Mutating an antibody Fv against a DSP-PTPase phosphatase

The surface this antibody Fv covered was mostly loop, with a little helix, and it mixed polar and charged side chains with hydrophobic patches. It belonged to the DSP-PTPase phosphatase fused to NAD+ Kinase domain-containing protein from Pseudomonadota. All structures and binding effects here were computed, not measured.

Target sequence: MSTSLSTYLCTAFLGLSTALCTSLSTHAYAQNTQNAQNIDAPNVVPITAQLTTSGQPTAKALESLSAQGYEAVIYLAPPHVSDAVREENIIVGRQNMLFVNIPIVFNKPAVSDYETFAAILQGLGNKKVLVHCQVNMRASTMVFLYRVVVGKEDPSIAYESVSKVWTPSGPWKQLMLDVLQKHKISFEPY

Starting Fv: VH: QVQLVQSGAEVKKPGASVKVSCKASGYTFTDYAIHWVRQAPGQGLEWMGYINPENGETSYHQNFKDRVTMTRDTSISTAYMELSRLRSDDTAVYYCARSDLVTSLPDPFDIWGQGTTVTVSS VL: DIVMSQSPSSLSASVGDRVTITCKSSQSLDEEKLGLTALAWYQQKPGKSPKLLIYWAKRLHSGVPDRFSGSGSGTDFTLTISSLQPEDFATYYCQQTYSGVTFGQGTKLEIK

Modelled complex:
């Protein structure tokens, strides 16, 4: 419940401290391993080796993304929200990464927002992508829809990455139902 | 530039009402909550309540719920706080401040108005 | 209301000092599902409105110098200024937003 950091920690953070940092290269490997196994952001949820969802990373966390192998960031909140990193696009772009902002006002998500998100994520292929917003509510939900609609994953299994973060309600629950119905997918979000 | 600009200073007698305005610019007014906070001379900050500008819904602190009314006019991006039945201890600076409009997110107040001094004296 | 108690009420320090200000809440401010703590710190200079410094207990607001930091969880929180500058004399407030909104009573920081 309240152990979001510890619950979704890549075992890496604790494993980093106890796994001997047994890498053969002491200073550089330990730093890279710690950075690669952790993003300083709310509610980090690893989906696959190539796809992670989170809330807003700090500026320092954004600066280390390419060292962790990330190739793109998809940012789903409006750029004027209170926790936005104002130069995020520059920080990400200087690392030769793609930055995309789809500014979804939290209380006004639309099916077209999902469709734009899905097209962009699909176009990124096998690139390593971070999808984030403020606290992972938007990001976890959009990635769930992508996995089920595009990836053809079992909704009951894919939904676990949403339920770790929140129980979608109001316009977000309605968005999920609308997208699932449009694609003829039977699933009752809980 | 994101900013909140408040109406000017007011002097009132006990028993009167005051209505303070807070005009937003540089962002979409209906996407953020507006909070009202007051500060008596030499004292700390006291939260009075907030309004959701999109639908006009309000939540008031118990100490003010019988005397405060918060409203907005979305056509001019302006929020209002009206405090009635004024007393001398309502003398304070009244601030508006915004937060993200997310129902389950514990959001900070990232932008504040300049404050409106209200003096209540006989 | 959740009660927010700050200490000290005031303190004097010299430029270059490390300064700590504490804030204690009457109940936990941890929003466990979200992994967030509903605590913020504000700086207020005389005649000015408050300015956000730290949100969610530990995160530095955009444009705030990194000599400011926040720490703590649950009920116990600290604002630290690692090397005090002349522009840092002000009153500092903690704020909870877990249930309603409550501010601490303030800590006045004076430069010796």
């Amino acid at each position: 419940m309240s152990t979001s950091l510890s619950t979704y920690l890549c075992t890496a953070f604790l494993g980093l401290s106890t796994a001997l940092c047994t890498s053969l290269s002491t200073h550089a490997y330990a730093q890279n391993t710690q950075n690669a196994q952790n993003i300083d952001a709310p509610n980090v949820v690893p989906i696959t080796a190539q796809l992670t969802t989170s809330g807003q990373p700090t500026a320092k966390a954004l600066e280390s993304l390419s060292a962790q192998g990330y190739e793109a960031v998809i940012y789903l909140a409006p750029p004027h929200v209170s926790d936005a990193v104002r130069e995020e696009n520059i920080i990400v772009g200087r690392q030769n990464m793609l930055f995309v902002n789809i500014p979804i006002v939290f209380n006004k998500p639309a099916v077209s927002d999902y469709e734009t998100f899905a097209a962009i994520l699909q176009g990124l292929g096998n690139k390593k992508v971070l999808v984030h917003c403020q606290v992972n509510m938007r990001a976890s939900t959009m990635v769930f829809l992508y996995r089920v609609v595009v990836g053809k994953e079992d909704p009951s299994i894919a939904y676990e990455s949403v339920s770790k973060v929140w129980t979608p309600s109001g316009p977000w629950k309605q968005l999920m139902l609308d997208v699932l119905q449009k694609h003829k997918i039977s699933f009752e979000p809980y | 530039q994101v900013q909140l600009v408040q109406s000017g200073a007011e002097v009132k007698k006990p028993g009167a009402s005051v209505k303070v305005s807070c005009k937003a610019s540089g962002y979409t007014f209906t996407d953020y909550a507006i909070h009202w906070v007051r500060q008596a001379p030499g004292q700390g900050l006291e939260w009075m309540g907030y309004i959701n500008p999109e639908n006009g819904e309000t939540s008031y602190h118990q100490n003010f719920k019988d005397r405060v009314t918060m409203t907005r006019d979305t056509s001019i991006s302006t929020a209002y706080m009206e405090l009635s039945r004024l007393r001398s201890d309502d003398t304070a600076v009244y601030y508006c401040a915004r937060s993200d409009l997310v129902t389950s997110l514990p959001d900070p107040f990232d932008i504040w108005g300049q404050g409106t001094t209200v003096t209540v004296s006989s | 209301d959740i009660v927010m108690s700050q200490s000290p009420s005031s303190l004097s320090a010299s430029v270059g000092d490390r300064v700590t200000i504490t804030c204690k809440s009457s109940q936990s401010l941890d929003e466990e599902k979200l992994g967030l703590t509903a605590l913020a710190w504000y700086q207020q200079k005389p005649g000015k409105s408050p300015k956000l410094l730290i949100y969610w207990a530990k995160r530095l607001h955009s444009g705030v110098p990194d000599r400011f930091s926040g720490s703590g969880s649950g009920t116990d929180f600290t604002l630290t200024i690692s090397s005090l500058q002349p522009e840092d004399f002000a009153t500092y407030y903690c704020q909870q937003t877990y249930s309603g909104v409550t501010f601490g009573q303030g800590t006045k920081l004076e430069i010796k």

HC and LC mark the binder's heavy and light chains, and numbering runs sequentially along each chain. Each mutant was built on, and compared with, the best design so far, the incumbent.

The first mutant was HC D100E, in CDR-H3. The aspartate rested against target Val81 and hydrogen bonded to target Gln134 and to both the backbone and side chain of target Ser82. On a quick pass, the prediction was that D100E hurt binding. No reliable pose emerged, but since the charge was unchanged, the extra methylene probably pushed the carboxylate out of register with its partners.

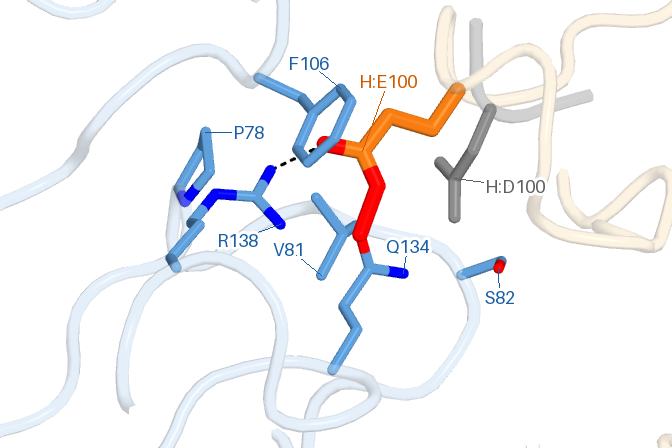
HC D100E, with the old side chain in gray, the new one in orange, and target residues including Val81, Ser82 and Gln134 in blue. In every panel, a dashed line is a polar contact in that particular model; the text goes by what most predictions agree on, which may be fewer bonds.

HC D31N and HC Y32L came together in CDR-H1. HC Asp31 touched target Val105 and formed a salt bridge with target Lys108, while HC Tyr32 lay against target Val81 and hydrogen bonded to the target backbone at His80 and Val81. With both mutations, the binder was predicted to grip the target far worse. Its placement was uncertain. Losing the charge or the tyrosine's ring and hydroxyl could have mattered, but the pair did not separate these effects.

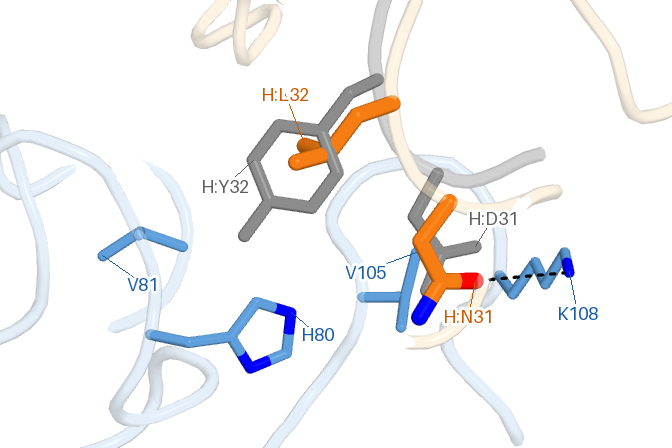
HC D31N and Y32L with target His80, Val81, Val105 and Lys108.

HC D110Q changed a CDR-H3 aspartate that leaned on target Ser82. Placed in the incumbent, it seemed inconsequential for predicted binding. Glutamine kept the contact, HC Asp100 also settled against that serine, and LC Arg59 lost touch with target Ala41. The negative charge was apparently dispensable, but the incumbent stayed.

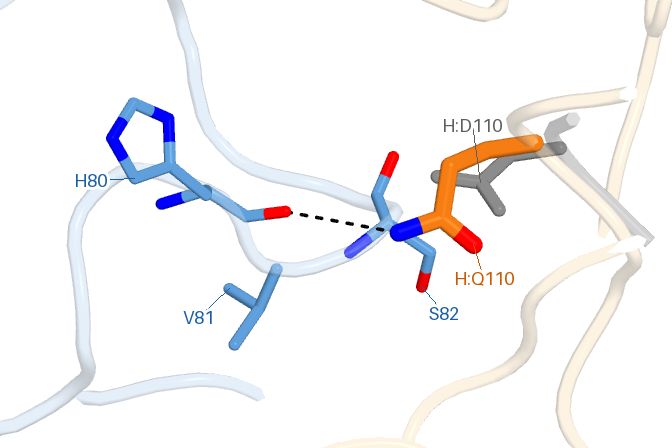
HC D110Q with target His80, Val81 and Ser82.

HC D31F replaced the aspartate that met target Val105 and Lys108. Were it adopted, the target would be expected to be held about equally tightly, and it was not kept. The pose shifted, with the phenylalanine against target His80. HC Val102 gained contacts with target Pro78 and Val105 and a backbone hydrogen bond with target Phe106. These may have offset the lost salt bridge, along with hydrogen bonds lost by HC Arg98 and HC Asp100 and packing lost by HC Tyr32.

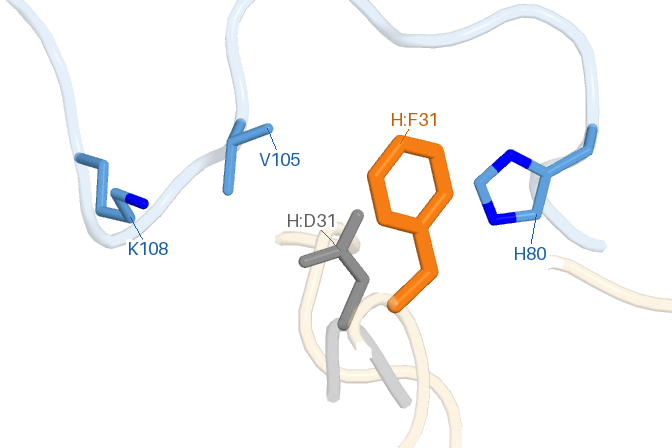
HC D31F with target His80, Val105 and Lys108.

HC E54R reversed the charge of a CDR-H2 glutamate that also paired with target Lys108. With it, the modelled complex seemed far more loosely bound. There was no trustworthy structure to inspect, but the likely cause was an attraction to the lysine turning into repulsion.

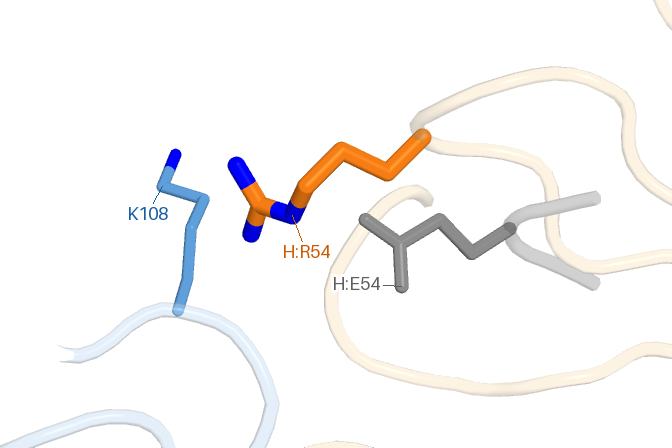
HC E54R with target Lys108.

LC W56K replaced a CDR-L2 tryptophan lying across target Pro42, Asp83 and Val135. Here the mutation sharply lowered computed binding, and the new contacts could not be assigned. A thin, charged lysine presumably could not cover the proline and valine as the broad indole had, even with an aspartate nearby.

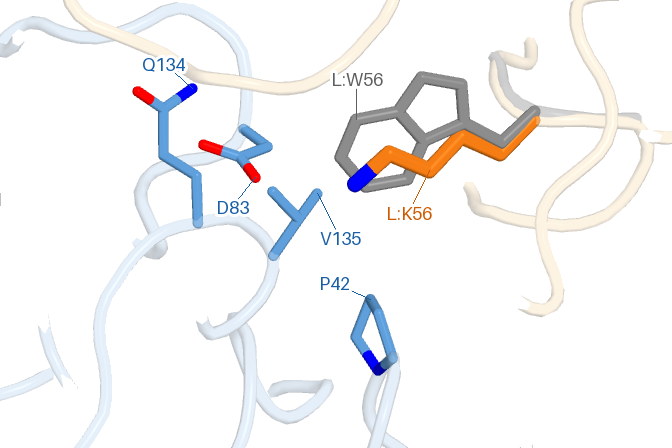
LC W56K laid onto the earlier design's pose, with target Pro42, Asp83, Gln134 and Val135.

HC S104G removed a CDR-H3 side chain that only grazed target Met137. At a glance, it seemed to hurt predicted binding badly, and it left no dependable pose. So faint a contact did not explain the loss. Glycine may have made the loop too flexible to hold its neighbours in position.

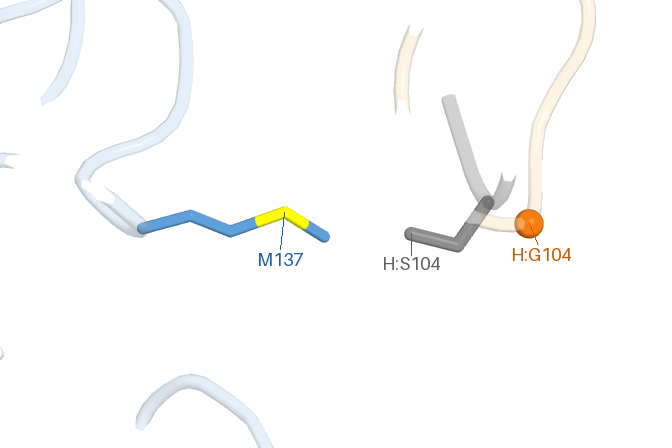
HC S104G with target Met137.

HC D100R was paired with LC L36I. The aspartate engaged target Val81, Ser82 and Gln134, and the CDR-L1 leucine touched target Pro42 and Val135. With this pair, the binder was expected to grip far worse, and its geometry was unresolved. Given the glutamate result, a long, positive arginine plausibly disrupted the same hydrogen bonds, although the isoleucine could also have contributed.

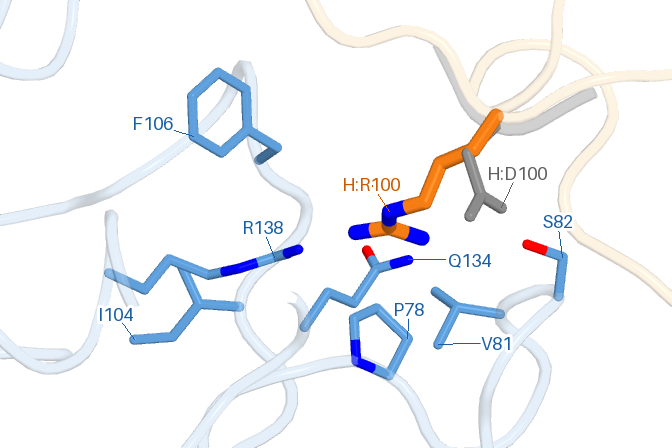
HC D100R laid onto the earlier design's pose, with target residues including Val81, Ser82, Gln134 and Arg138.

HC L101E altered a CDR-H3 residue whose backbone hydrogen bonded to target Asn107. In the incumbent, it seemed to make little difference to modelled binding and was not retained. The glutamate found no steady partner, HC Asp100 gained packing against target Ser82, and HC Tyr32 lost its packing against target Val81. The leucine side chain probably contributed little.

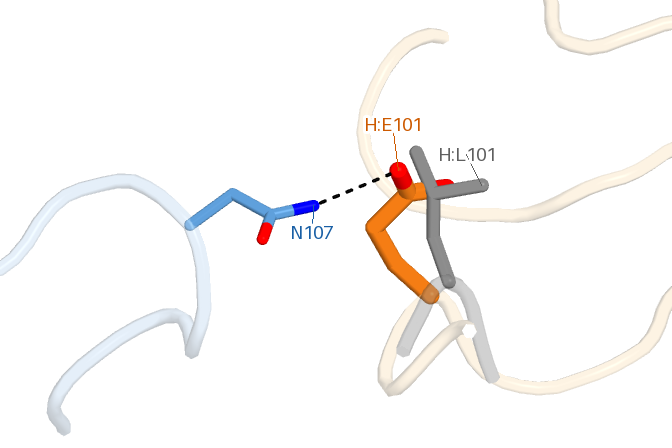
HC L101E with target Asn107.

HC P108H replaced a CDR-H3 proline that scarcely reached target Ser82. Were it adopted, the prediction said, the target would be held far more tightly, and this mutant became the incumbent. The histidine pressed against that serine and hydrogen bonded to it, and HC Asp100 packed there too. Imidazole offers reach and polar atoms that a proline side chain lacks, which likely outweighed the contacts lost between LC Leu36 and target Pro42 and between LC Trp56 and target Asp83.

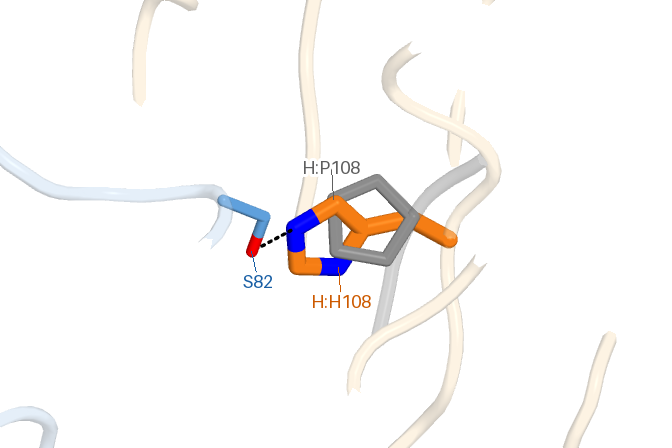
HC P108H with target Ser82.

HC V102Y enlarged a CDR-H3 valine that sat against target Phe106. With it, the complex seemed much more loosely bound in the prediction. No clear binding mode was found, so crowding was only a guess: a space that suited valine may have been too small for tyrosine.

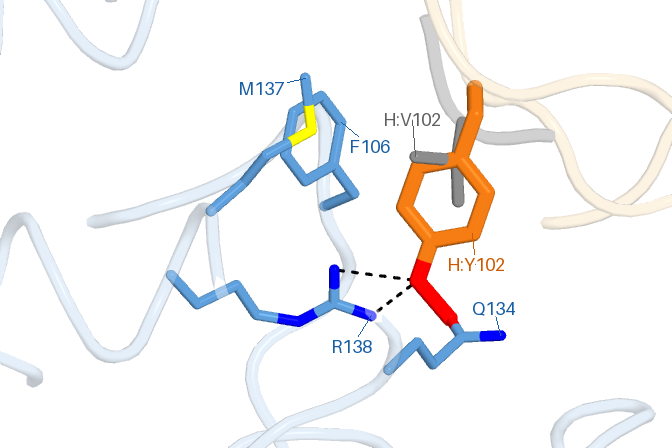
HC V102Y with target Phe106, Gln134, Met137 and Arg138.

LC L36V shortened the leucine that now rested on target Val135 alone. Here the mutation lowered predicted binding. The valine touched target Pro42 instead, suggesting that leucine's reach to target Val135 was worth more than the substitute contact.

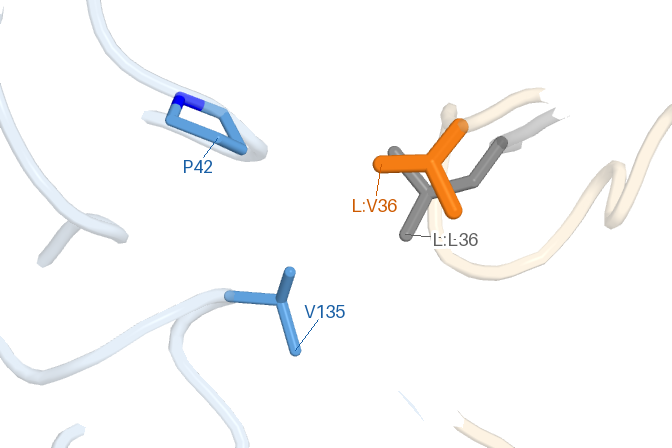
LC L36V with target Pro42 and Val135.

HC G26T came with HC E54D. The CDR-H1 glycine brushed target His80, and the glutamate formed its salt bridge with target Lys108. On a quick pass, the pair seemed to help computed binding, and both were carried forward. The aspartate kept the bridge, the threonine made no lasting target contact, and LC Lys33 lost a hydrogen bond to target Thr167. A shorter acid may have cost less flexibility on binding, or threonine may have steadied its loop, but neither was tested alone.

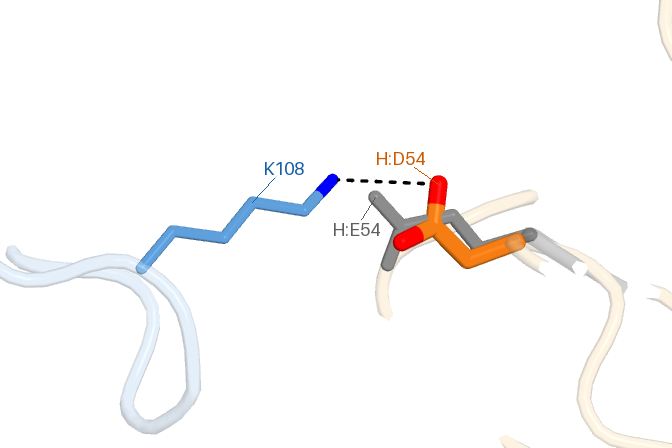
HC E54D with target Lys108.

HC D110K came with LC Y55N. The aspartate touched target Ser82, and the framework tyrosine lay against target Asp83. With both, the binder's predicted grip was far worse. The lysine still met the serine, but the asparagine hardly reached the target, and HC Tyr32 lost its hold on target His80 and Val81. New hydrogen bonds joined HC Thr30 to target Lys108 and HC Asp107 to target Ser82, though HC Asp107 also came near the like-charged target Asp83. Either mutation could have driven this rearrangement.

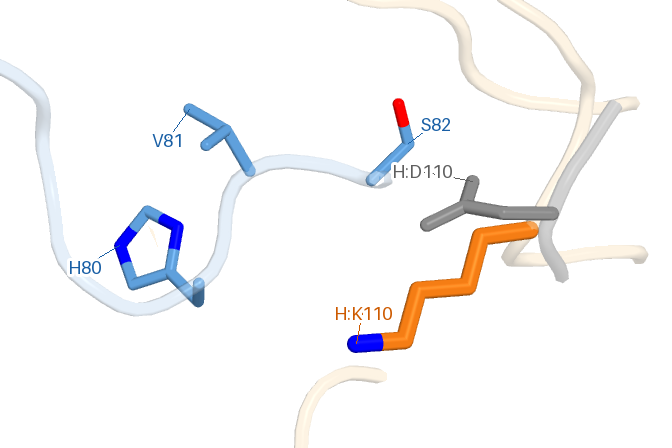
HC D110K with target His80, Val81 and Ser82.

HC L101K was combined with LC S62L. The leucine's backbone bonded to target Asn107, and the CDR-L2 serine skimmed target Ala84 and Arg86. Placed in the incumbent, the pair seemed strongly unfavorable to modelled binding. The lysine only brushed target Asn107, while the new leucine lay against target Arg86. LC Lys33 regained its bond to target Thr167, but HC Asp100 lost its packing against target Ser82 and sat near the negative target Asp83. A disturbed CDR-H3 was a plausible cause, attributable to neither mutation alone.

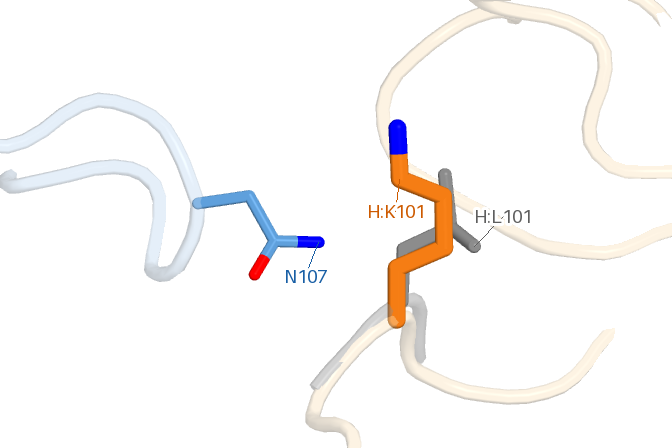
HC L101K with target Asn107.

LC D30L changed a CDR-L1 aspartate with no consistent target contact. Were it adopted, the target would be expected to be held more tightly, and it joined the incumbent. The leucine had no consistent contact either, so the contacts did not explain the gain. An indirect effect on loop shape or net charge was possible.

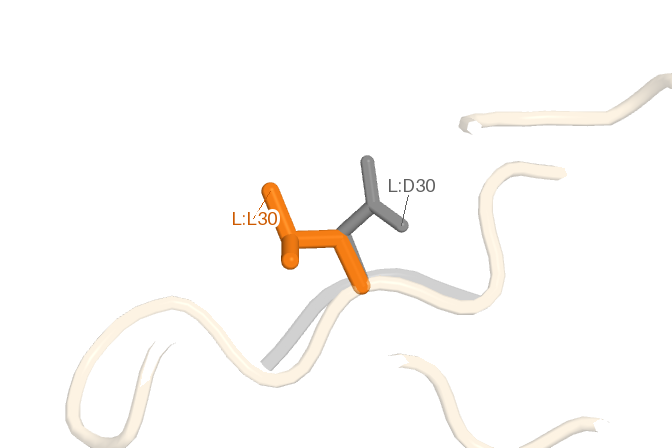
LC D30L, with no target residue close enough to be drawn.

The best design overall carried HC G26T, HC E54D, HC P108H and LC D30L. Its predicted binding was far better than the start's, and its interface was modelled with confidence.

Final Fv: VH: QVQLVQSGAEVKKPGASVKVSCKASTYTFTDYAIHWVRQAPGQGLEWMGYINPDNGETSYHQNFKDRVTMTRDTSISTAYMELSRLRSDDTAVYYCARSDLVTSLPDHFDIWGQGTTVTVSS VL: DIVMSQSPSSLSASVGDRVTITCKSSQSLLEEKLGLTALAWYQQKPGKSPKLLIYWAKRLHSGVPDRFSGSGSGTDFTLTISSLQPEDFATYYCQQTYSGVTFGQGTKLEIK

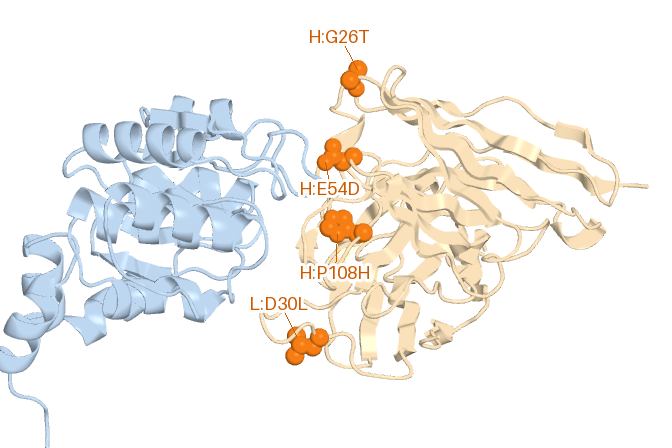
The whole final complex, with the target in pale blue, the binder in pale orange and the side chains that differ from the start as orange spheres.

The predictions favored a close polar fit to the target loop from His80 to Asp83: a short aspartate at HC 100 and a histidine at HC 108 bonding to target Ser82, with HC Tyr32 and HC Arg98 holding the adjacent backbone. They also favored an acid at HC 54 facing target Lys108, a compact HC Val102 against target Phe106, and LC Trp56 and LC Leu36 over target Val135. With little direct contact, serine was preferred to glycine at HC 104 and leucine to aspartate at LC 30, while HC 31, 101 and 110 each tolerated a substitution. The predictions argued against lengthening HC 100, placing a positive charge at HC 54, putting a bulky ring at HC 102, and reducing the light chain's hydrophobic cover of target Val135.